How does a small helical protein grip a surface that is both greasy and charged? The site here lies on a TetR family transcriptional regulator C-terminal domain-containing protein from Micromonosporaceae. Its helices present leucines, methionines and a tryptophan among arginines and acidic residues, so a binder has to cover the hydrocarbon while giving nearby charges acceptable partners or access to water. All the structures and outcomes that follow are computed predictions, and none comes from an experiment.

The target sequence: MRATALTRKGRATRERIVRAATDLIAAHGVAGTSTEDEDLNQGFLRWQALLLDGLNAMRDRGELRADADLGELSLVLLTALQGGALLSQTMRNTQPMRASMDSALAYIRSFTPVP

The starting design, an 83-residue minibinder: MEGFEEEVENREDFKKFLEALMDEIKEEFKKAKSFEQYLELIEFIFEAGLIIEEGLIKNISPKETAKEIRKRFEELKKKREEE

Backbone model:
């Protein structure tokens, strides 16, 4: 029985839904809790696997330079997504998310094979 | 066309909506045929995050947030079917 698991179903329902969605998309790593740690870990693993599958497919089709490090690229993408979401919540505006998105996309484009 | 975003009323509903969306994105990665098509999917993931954060700031309902995300995804899929 945990006090943080209280079912106060009317309180801040919108905020809790957006936080859960942000956690799943950003896959941020909050350590030290029990059930929430498992949920966050599963969200992280699913996002990492999704991104790695896409990057592997891109490389297999010759859409990425042969020297692209897929582990590094997936980490950069996850970091940009998670950091952008965290800072957007903290600053209460979406500029951090937009900046991180633009930077991450530009980085991936730098691995386009040279014509 | 519409998933179950019409039934999104709480945290668990939105979480399930996003999990289903992630599975759909995975299938779209398998269908992608060019660098730009892969990048469009990655960009959409960030756009979904933007829509969520804007909804927080503007107090947009979770249901409306899910509808906007679904709308953008369906537009992406429709564009790709035209090639």
């Amino acid at each position: 029985m945990r006090a943080t698991a209280l079912t106060r179903k009317g309180r801040a329902t919108r905020e809790r839904i957006v936080r859960a969605a942000t956690d799943l998309i950003a896959a941020h790593g909050v350590a030290g809790t029990s059930t929430e740690d498992e949920d966050l870990n599963q969200g992280f693993l699913r996002w990492q696997a999704l991104l790695l599958d896409g990057l592997n497919a891109m490389r297999d089709r010759g859409e990425l330079r042969a020297d692209a490090d897929l582990g590094e690229l997936s980490l950069v993408l996850l970091t940009a997504l998670q950091g952008g979401a965290l800072l957007s919540q903290t600053m209460r505006n979406t500029q951090p998310m937009r900046a991180s998105m633009d930077s991450a996309l530009a980085y991936i484009r730098s691995f386009t094979p040279v014509p | 066309m519409e998933g179950f975003e019409e039934e999104v009323e709480n945290r668990e509903d939105f979480k399930k909506f996003l999990e289903a969306l992630m599975d759909e994105i995975k299938e779209e990665f398998k269908k992608a045929k060019s660098f730009e098509q892969y990048l469009e999917l990655i960009e959409f993931i960030f756009e979904a995050g933007l829509i969520i954060e804007e909804g927080l700031i503007k107090n947009i309902s979770p249901k409306e947030t899910a509808k906007e995300i679904r709308k953008r995804f369906e537009e992406l899929k429709k564009k790709r079917e035209e090639e």

The binder meets the target mainly through its first two helices. Each round edits the best design so far and is compared with it.

What happens in round 1, when the binder's Leu50, in helix 2, is edited to Val?

Result: The design ranks about the same, and the edit is not kept. Leucine rests against the target's Met97, Arg98 and Met101. The shorter valine holds on to Met97 and Arg98 but trades Met101 for Thr94. This patch seems able to accommodate either aliphatic side chain.

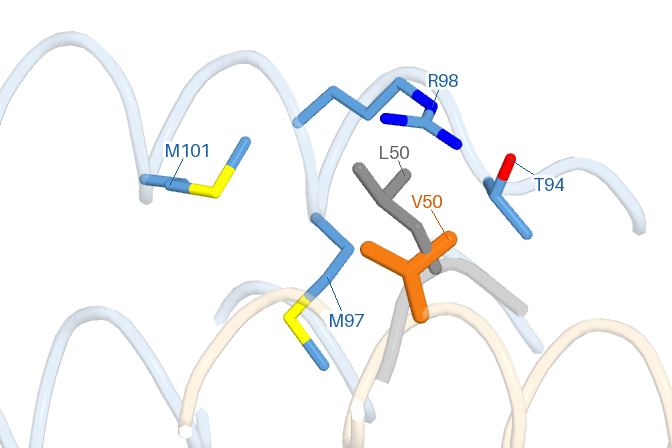
Leu50 to Val near the target's Thr94, Met97, Arg98 and Met101, with the old side chain gray, the new one orange and target residues blue. Here and below, any dashes link polar atoms that lie close in one sampled model; only those that persist from model to model count as bonds in the text.

Round 2 changes Phe35 to His, near the start of the binder's helix 2. How does a more polar ring fare?

Result: It ranks level with the starting design, so Phe35 stays. Phenylalanine lies against the target's Met58, Glu63, Ile108 and Arg109, and its backbone hydrogen-bonds to Glu63. In a shifted pose, histidine keeps Met58 and that bond, leaves Ile108 and Arg109 for Thr112 and Pro113, and adds hydrogen bonds to Thr112 and the Glu63 backbone. The polar gains may offset the lost packing.

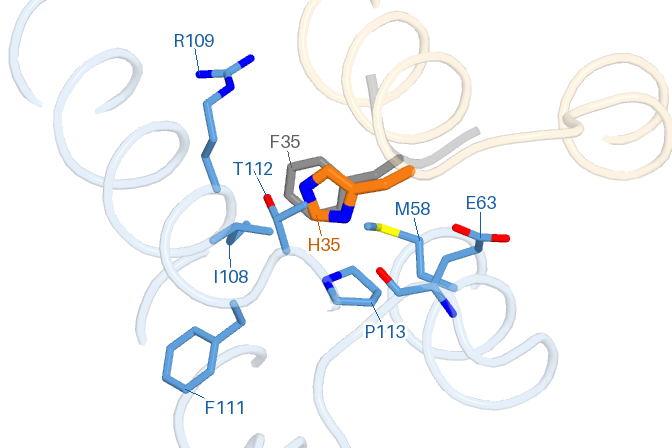
Phe35 to His, with the target's Met58, Glu63, Ile108, Arg109, Thr112 and Pro113.

What about round 3, which takes Tyr38 to Arg in the binder's helix 2?

Result: This design ranks far higher and becomes the best design so far. Tyrosine packs against the target's Ala57, Met58 and Arg61. Arginine preserves that packing with its long side chain and adds a salt bridge to the target's Glu63, which plausibly outweighs having the like charge of Arg61 nearby. The pose also moves, bringing the binder's Leu39 onto the target's Met58 and its Ile45 onto the target's Leu50, so the benefit may extend beyond one ion pair.

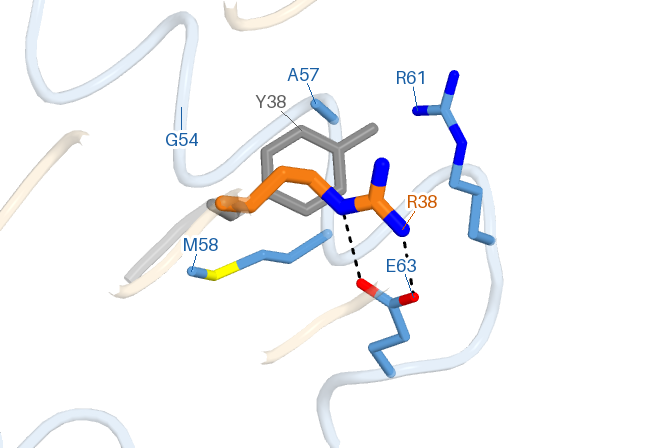
Tyr38 to Arg, with the target's Ala57, Met58, Arg61 and Glu63.

With Arg38 in place, what does round 4 get from Phe35 to His together with Ile45 to Val, both in the binder's helix 2?

Result: The pair scores far below the best design so far and is dropped. Valine touches the same target residues as isoleucine: Trp47, Leu50 and Leu51. Histidine, however, gives up the target's Met58, Ile108 and Arg109, and as the pose shifts, the binder's Leu39 loses the target's Leu105 and Ile108. Weaker hydrophobic packing is a likely cause, but His35 was tolerated in round 2, and the two edits cannot be separated here.

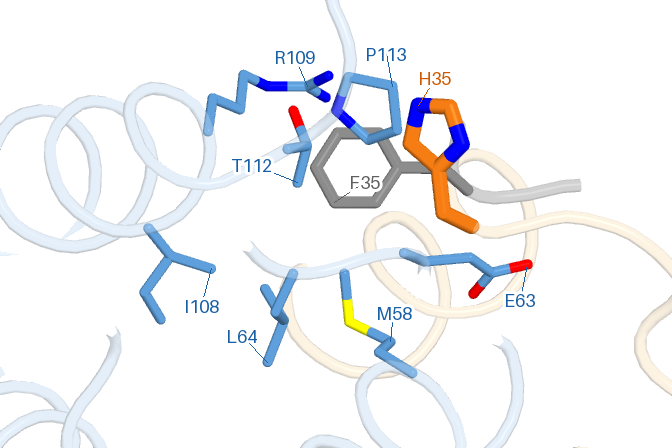
Phe35 to His, with the target's Met58, Glu63, Ile108, Arg109 and Thr112.

In round 5, what is the effect of Ser34 to Thr, in the loop leading into the binder's helix 2?

Result: The ranking hardly moves, and serine is retained. Both residues only graze the target's Glu63, so the added methyl group appears to have little to do.

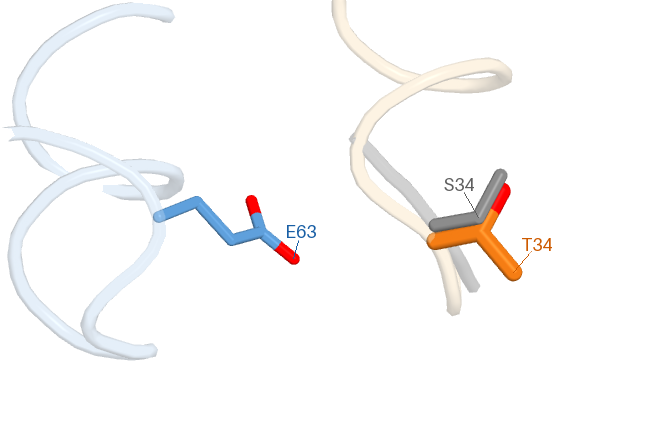
Ser34 to Thr beside the target's Glu63.

Round 6 combines Glu19 to Arg in the binder's helix 1 with Arg38 to Leu in helix 2. Where does that leave the design?

Result: It is expected to be a much weaker binder and is set aside. Glu19 makes only slight contact with the target's Arg46, whereas Arg19 presses against it, putting two positive charges together. Leu38 still covers the target's Ala57 and Met58, but it loses Arg61 and cannot form the salt bridge to Glu63. The pose shifts, and either edit could account for the decline.

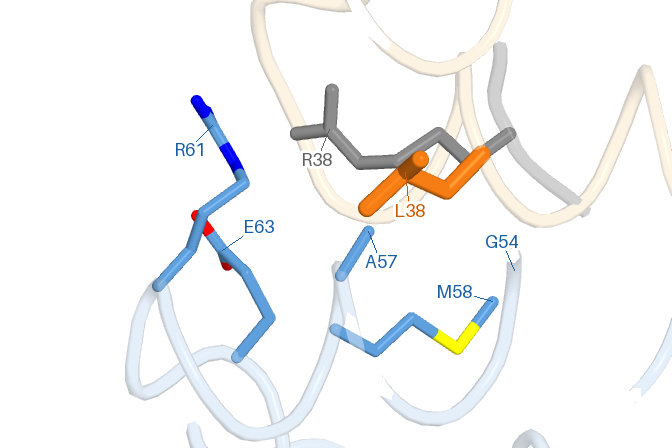
Arg38 to Leu, with the target's Ala57, Met58, Arg61 and Glu63.

How do aromatic rings do at those same binder positions in round 7, with Glu19 to Phe and Arg38 to Trp?

Result: This version ranks far worse and is not carried forward. Phe19 finds no lasting partner on the target. Trp38 sits against the target's Gly54 and Met58, without arginine's contacts to Ala57, Arg61 and Glu63. The missing salt bridge is a feature shared with round 6, though the edit at position 19 again prevents a clean attribution.

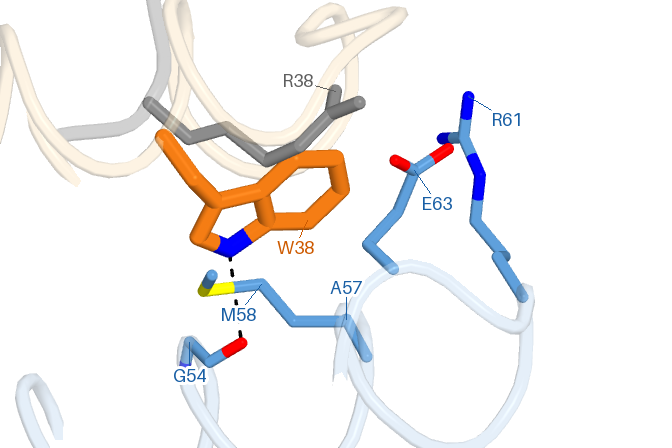
Arg38 to Trp, with the target's Gly54, Ala57, Met58, Arg61 and Glu63.

What follows in round 8 from Met22 to Gln in the binder's helix 1, along with the charge reversal Arg38 to Glu?

Result: The design ranks much lower, and both edits are discarded. Glutamine keeps methionine's neighbours, the target's Arg46, Trp47 and Leu50, but brings a polar amide to a largely greasy spot. Glu38 forms a salt bridge with the target's Arg61 while sitting close to the like charge of Glu63. A salt bridge at this position is thus no guarantee of a good rank, although Gln22 may bear some or all of the cost.

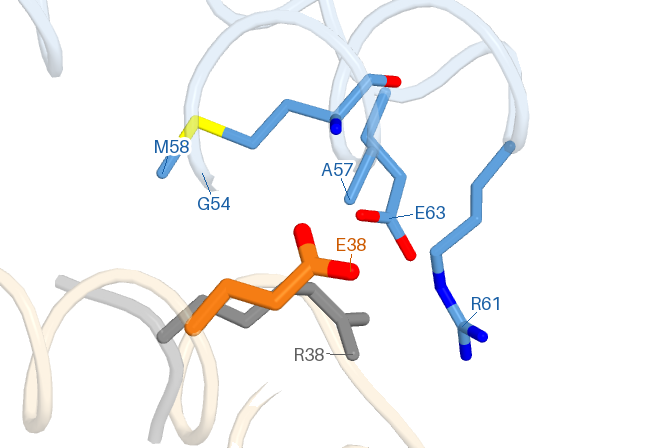
Arg38 to Glu, with the target's Ala57, Met58, Arg61 and Glu63.

Does anything change in round 9, with Ile60 to Leu in the loop after the binder's helix 2?

Result: The two designs rank about equally, and Ile60 remains. Neither isomer makes steady contact with the target, so the interface probably has no way to distinguish them.

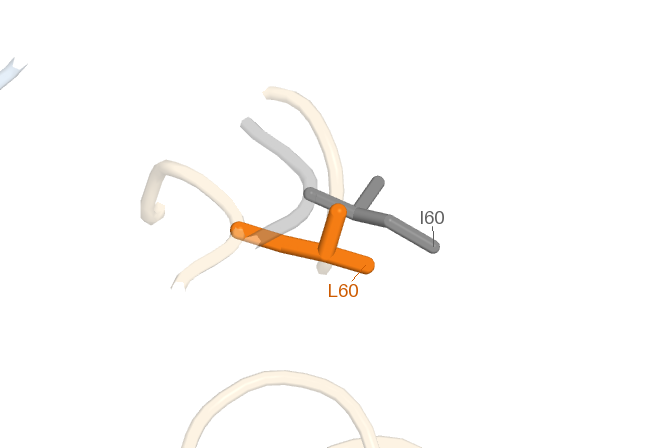
Ile60 to Leu, with no target residue near enough to be drawn.

Round 10 makes two edits in the binder's helix 2, Glu43 to Lys and Leu56 to Glu. How does the combination compare?

Result: It scores above the best design so far and takes its place. Glu43 touches the target's Leu105, and lysine, with its longer hydrocarbon stretch, reaches Met101 as well. Leu56 packs against the target's Gln89, while glutamate merely brushes Gln89 and Arg92. Extra packing at 43 could help, as could a water-friendly residue at 56, but neither edit is tested alone. Lys43 and Glu56 go forward with Arg38.

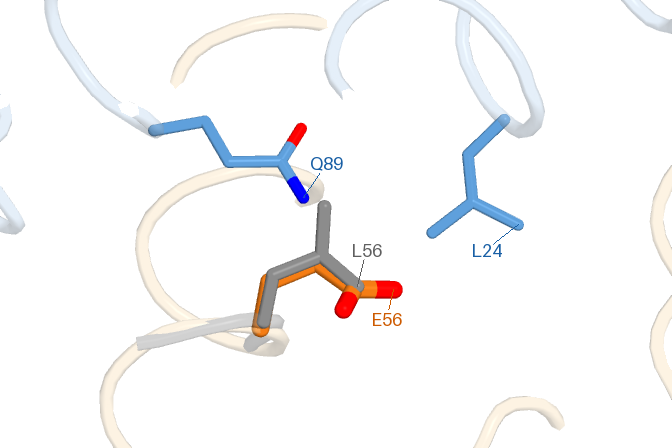
Leu56 to Glu, with the target's Leu24 and Gln89.

In round 11, what comes of Phe46 to Ile, midway along the binder's helix 2?

Result: A much weaker binder is predicted, so Phe46 stays. The ring nestles among the target's Ala80, Leu81, Ser100, Met101 and Ala104. Isoleucine keeps only Met101 of these and picks up Leu105. The pose shifts, and the binder's Phe35 loses the target's Ile108. Both side chains are hydrophobic, which suggests that this pocket needs the reach and shape of the ring.

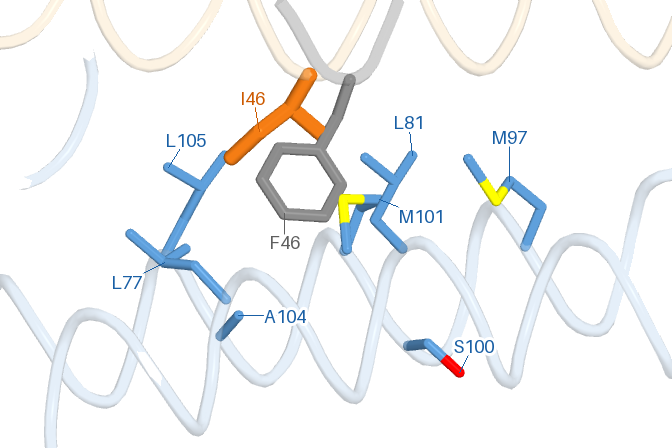
Phe46 to Ile, with the target's Leu81, Ser100, Met101, Ala104 and Leu105.

And what of round 12, where the binder's Met22 goes to Ser in helix 1?

Result: The design falls far below the best design so far, and the edit is rejected. Methionine spans the target's Arg46, Trp47 and Leu50, but serine no longer reaches Leu50. The binder's Leu18, Leu21 and Ile25 come into contact with the target's Trp47, apparently without making up the loss. A long nonpolar side chain seems to suit this spot, a reading that also fits the poor showing of the design carrying Gln22.

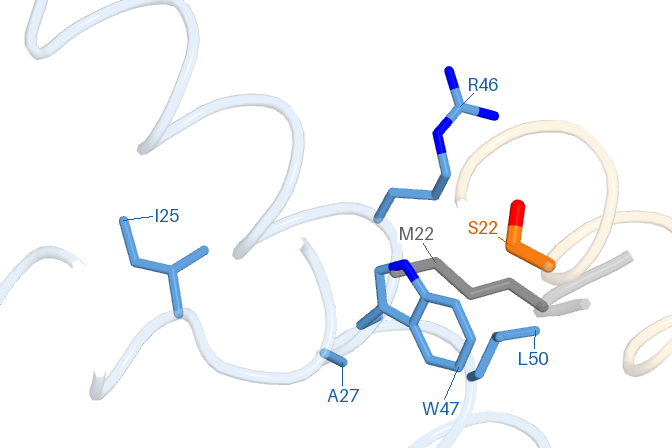
Met22 to Ser, with the target's Arg46, Trp47 and Leu50.

Round 13 shortens two binder side chains, Lys26 to Asn in helix 1 and Glu36 to Asp in helix 2. What is the outcome?

Result: The design ranks lower, and neither edit is adopted. Asn26, like lysine, only skims the target's Leu50 and Asp53. Glu36 forms a salt bridge with the target's Arg109, whereas aspartate, one carbon shorter, makes no stable contact. The lost bridge is the more visible explanation, though a contribution from Asn26 cannot be excluded.

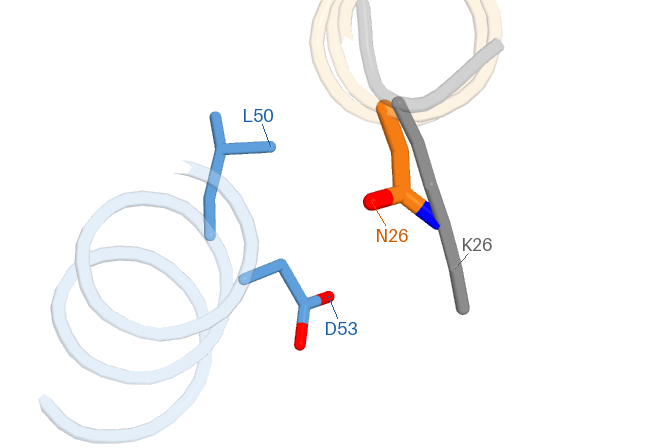
Lys26 to Asn, with the target's Leu50 and Asp53.

How does the binder's helix 1 respond to Leu18 to Trp in round 14?

Result: It ranks much as before, and leucine is kept. Leu18 contacts the target's Leu24 and Ala27, while tryptophan lies against Thr33 and Trp47 instead. The binder's Arg11 and Lys15 gain contacts, and its Met22, Phe29 and Phe46 give some up. These exchanges may roughly cancel.

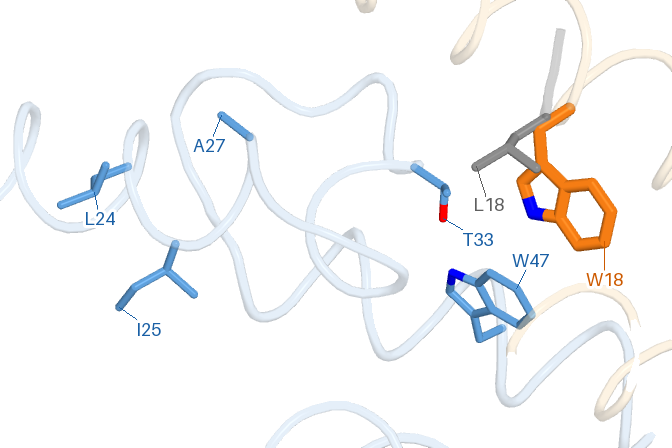
Leu18 to Trp, with the target's Leu24, Ala27, Thr33 and Trp47.

What does round 15 show when the binder's Glu56, near the end of helix 2, is edited to Phe?

Result: The design scores neither clearly above nor below the best design so far, so Glu56 stays. Phenylalanine packs against the target's Gln89, which glutamate only brushes. Since a hydrophobic ring does about as well as the acid, a negative charge does not seem essential here.

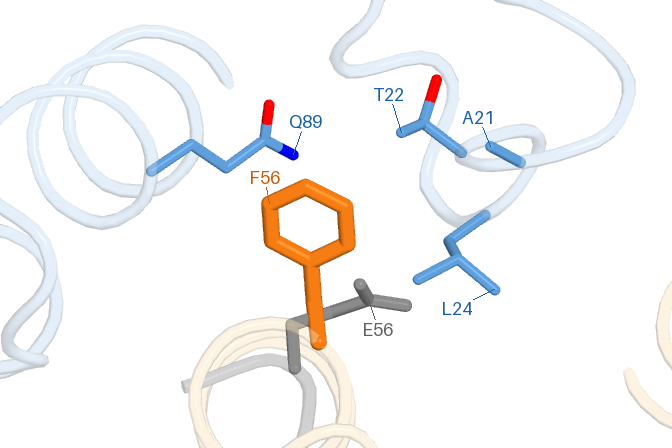
Glu56 to Phe, with the target's Leu24 and Gln89.

Round 16 reverses a charge in the binder's helix 1, taking Arg11 to Asp. How does that rank?

Result: There is no real change, and arginine is retained. Arg11 forms a salt bridge with the target's Asp23, and Asp11 has no consistent target contact. That bridge appears to be worth little, perhaps because water competes well for charges at the edge of an interface.

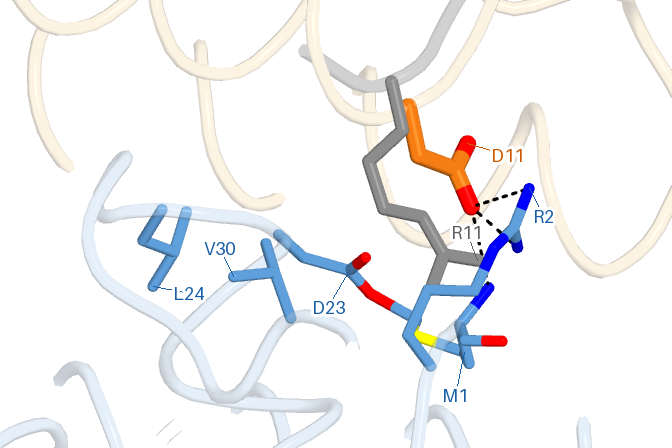
Arg11 to Asp, with the target's Asp23 and Leu24.

What happens in round 17, with Phe29 to Leu in the binder's helix 1 and Phe35 to His in helix 2?

Result: This pair ranks worse and is left behind. Leu29 keeps the target's Asp53 and Gly54 but loses the ring's contact with Leu50. His35 again gives up the target's Met58, Ile108 and Arg109, and in the shifted pose the binder's Leu39 comes off the target's Leu105 and Ile108. The echo of round 4 suggests that histidine fits poorly once Arg38 is present, but both rounds include a second edit.

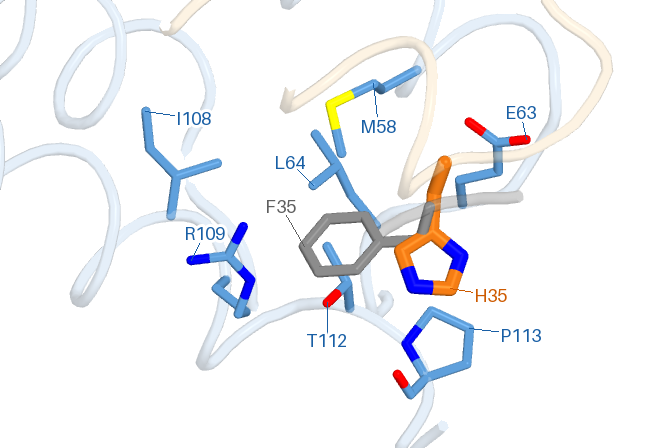
Phe35 to His, with the target's Met58, Glu63, Ile108, Arg109 and Thr112.

In round 18, how does Glu56 to Tyr fare in the binder's helix 2?

Result: It ranks on a par with the best design so far and is not adopted. Tyrosine packs against the target's Val18 and Gln89, in place of glutamate's light touch on Gln89 and Arg92. As with phenylalanine, more contact brings no predicted gain, so this position looks permissive.

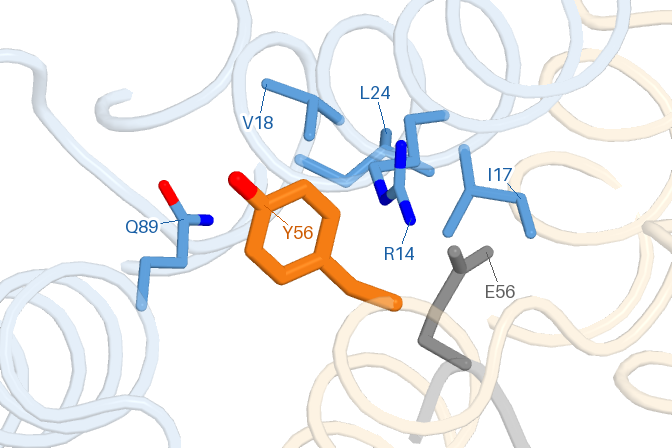
Glu56 to Tyr, with the target's Val18, Leu24 and Gln89.

The best design overall is the one from round 10, carrying Tyr38 to Arg, Glu43 to Lys and Leu56 to Glu. It ranks far above the starting design, and its interface is predicted with confidence.

Its sequence: MEGFEEEVENREDFKKFLEALMDEIKEEFKKAKSFEQRLELIKFIFEAGLIIEEGEIKNISPKETAKEIRKRFEELKKKREEE

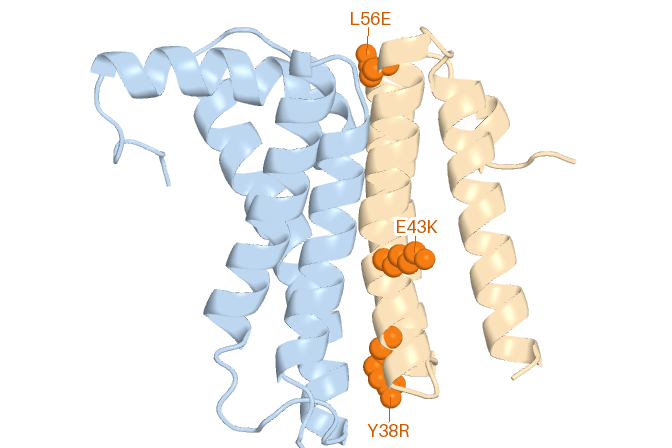
The final complex, with the target pale blue, the binder pale orange and the side chains that differ from the start as orange spheres.

So what does this target want from a binder? The predictions favor a hydrophobic core with well-placed charges beside it. The clearest cases are the binder's Phe46, filling the pocket around the target's Leu81, Met101 and Ala104; its Met22, lying across the target's Trp47 and Leu50; and its Arg38, covering the target's Met58 while pairing with Glu63. On evidence from paired edits, they also favor keeping the binder's Phe29, Phe35 and Ile45 for packing, its Glu36 for reaching the target's Arg109, and its Lys43 together with Glu56.

Binder positions 11, 18, 34, 50, 56 and 60 tolerate the replacements tried on their own. What the predictions disfavor is shrinking the side chains at 22 and 46, and probably also replacing the arginine at 38 or shortening the acid at 36.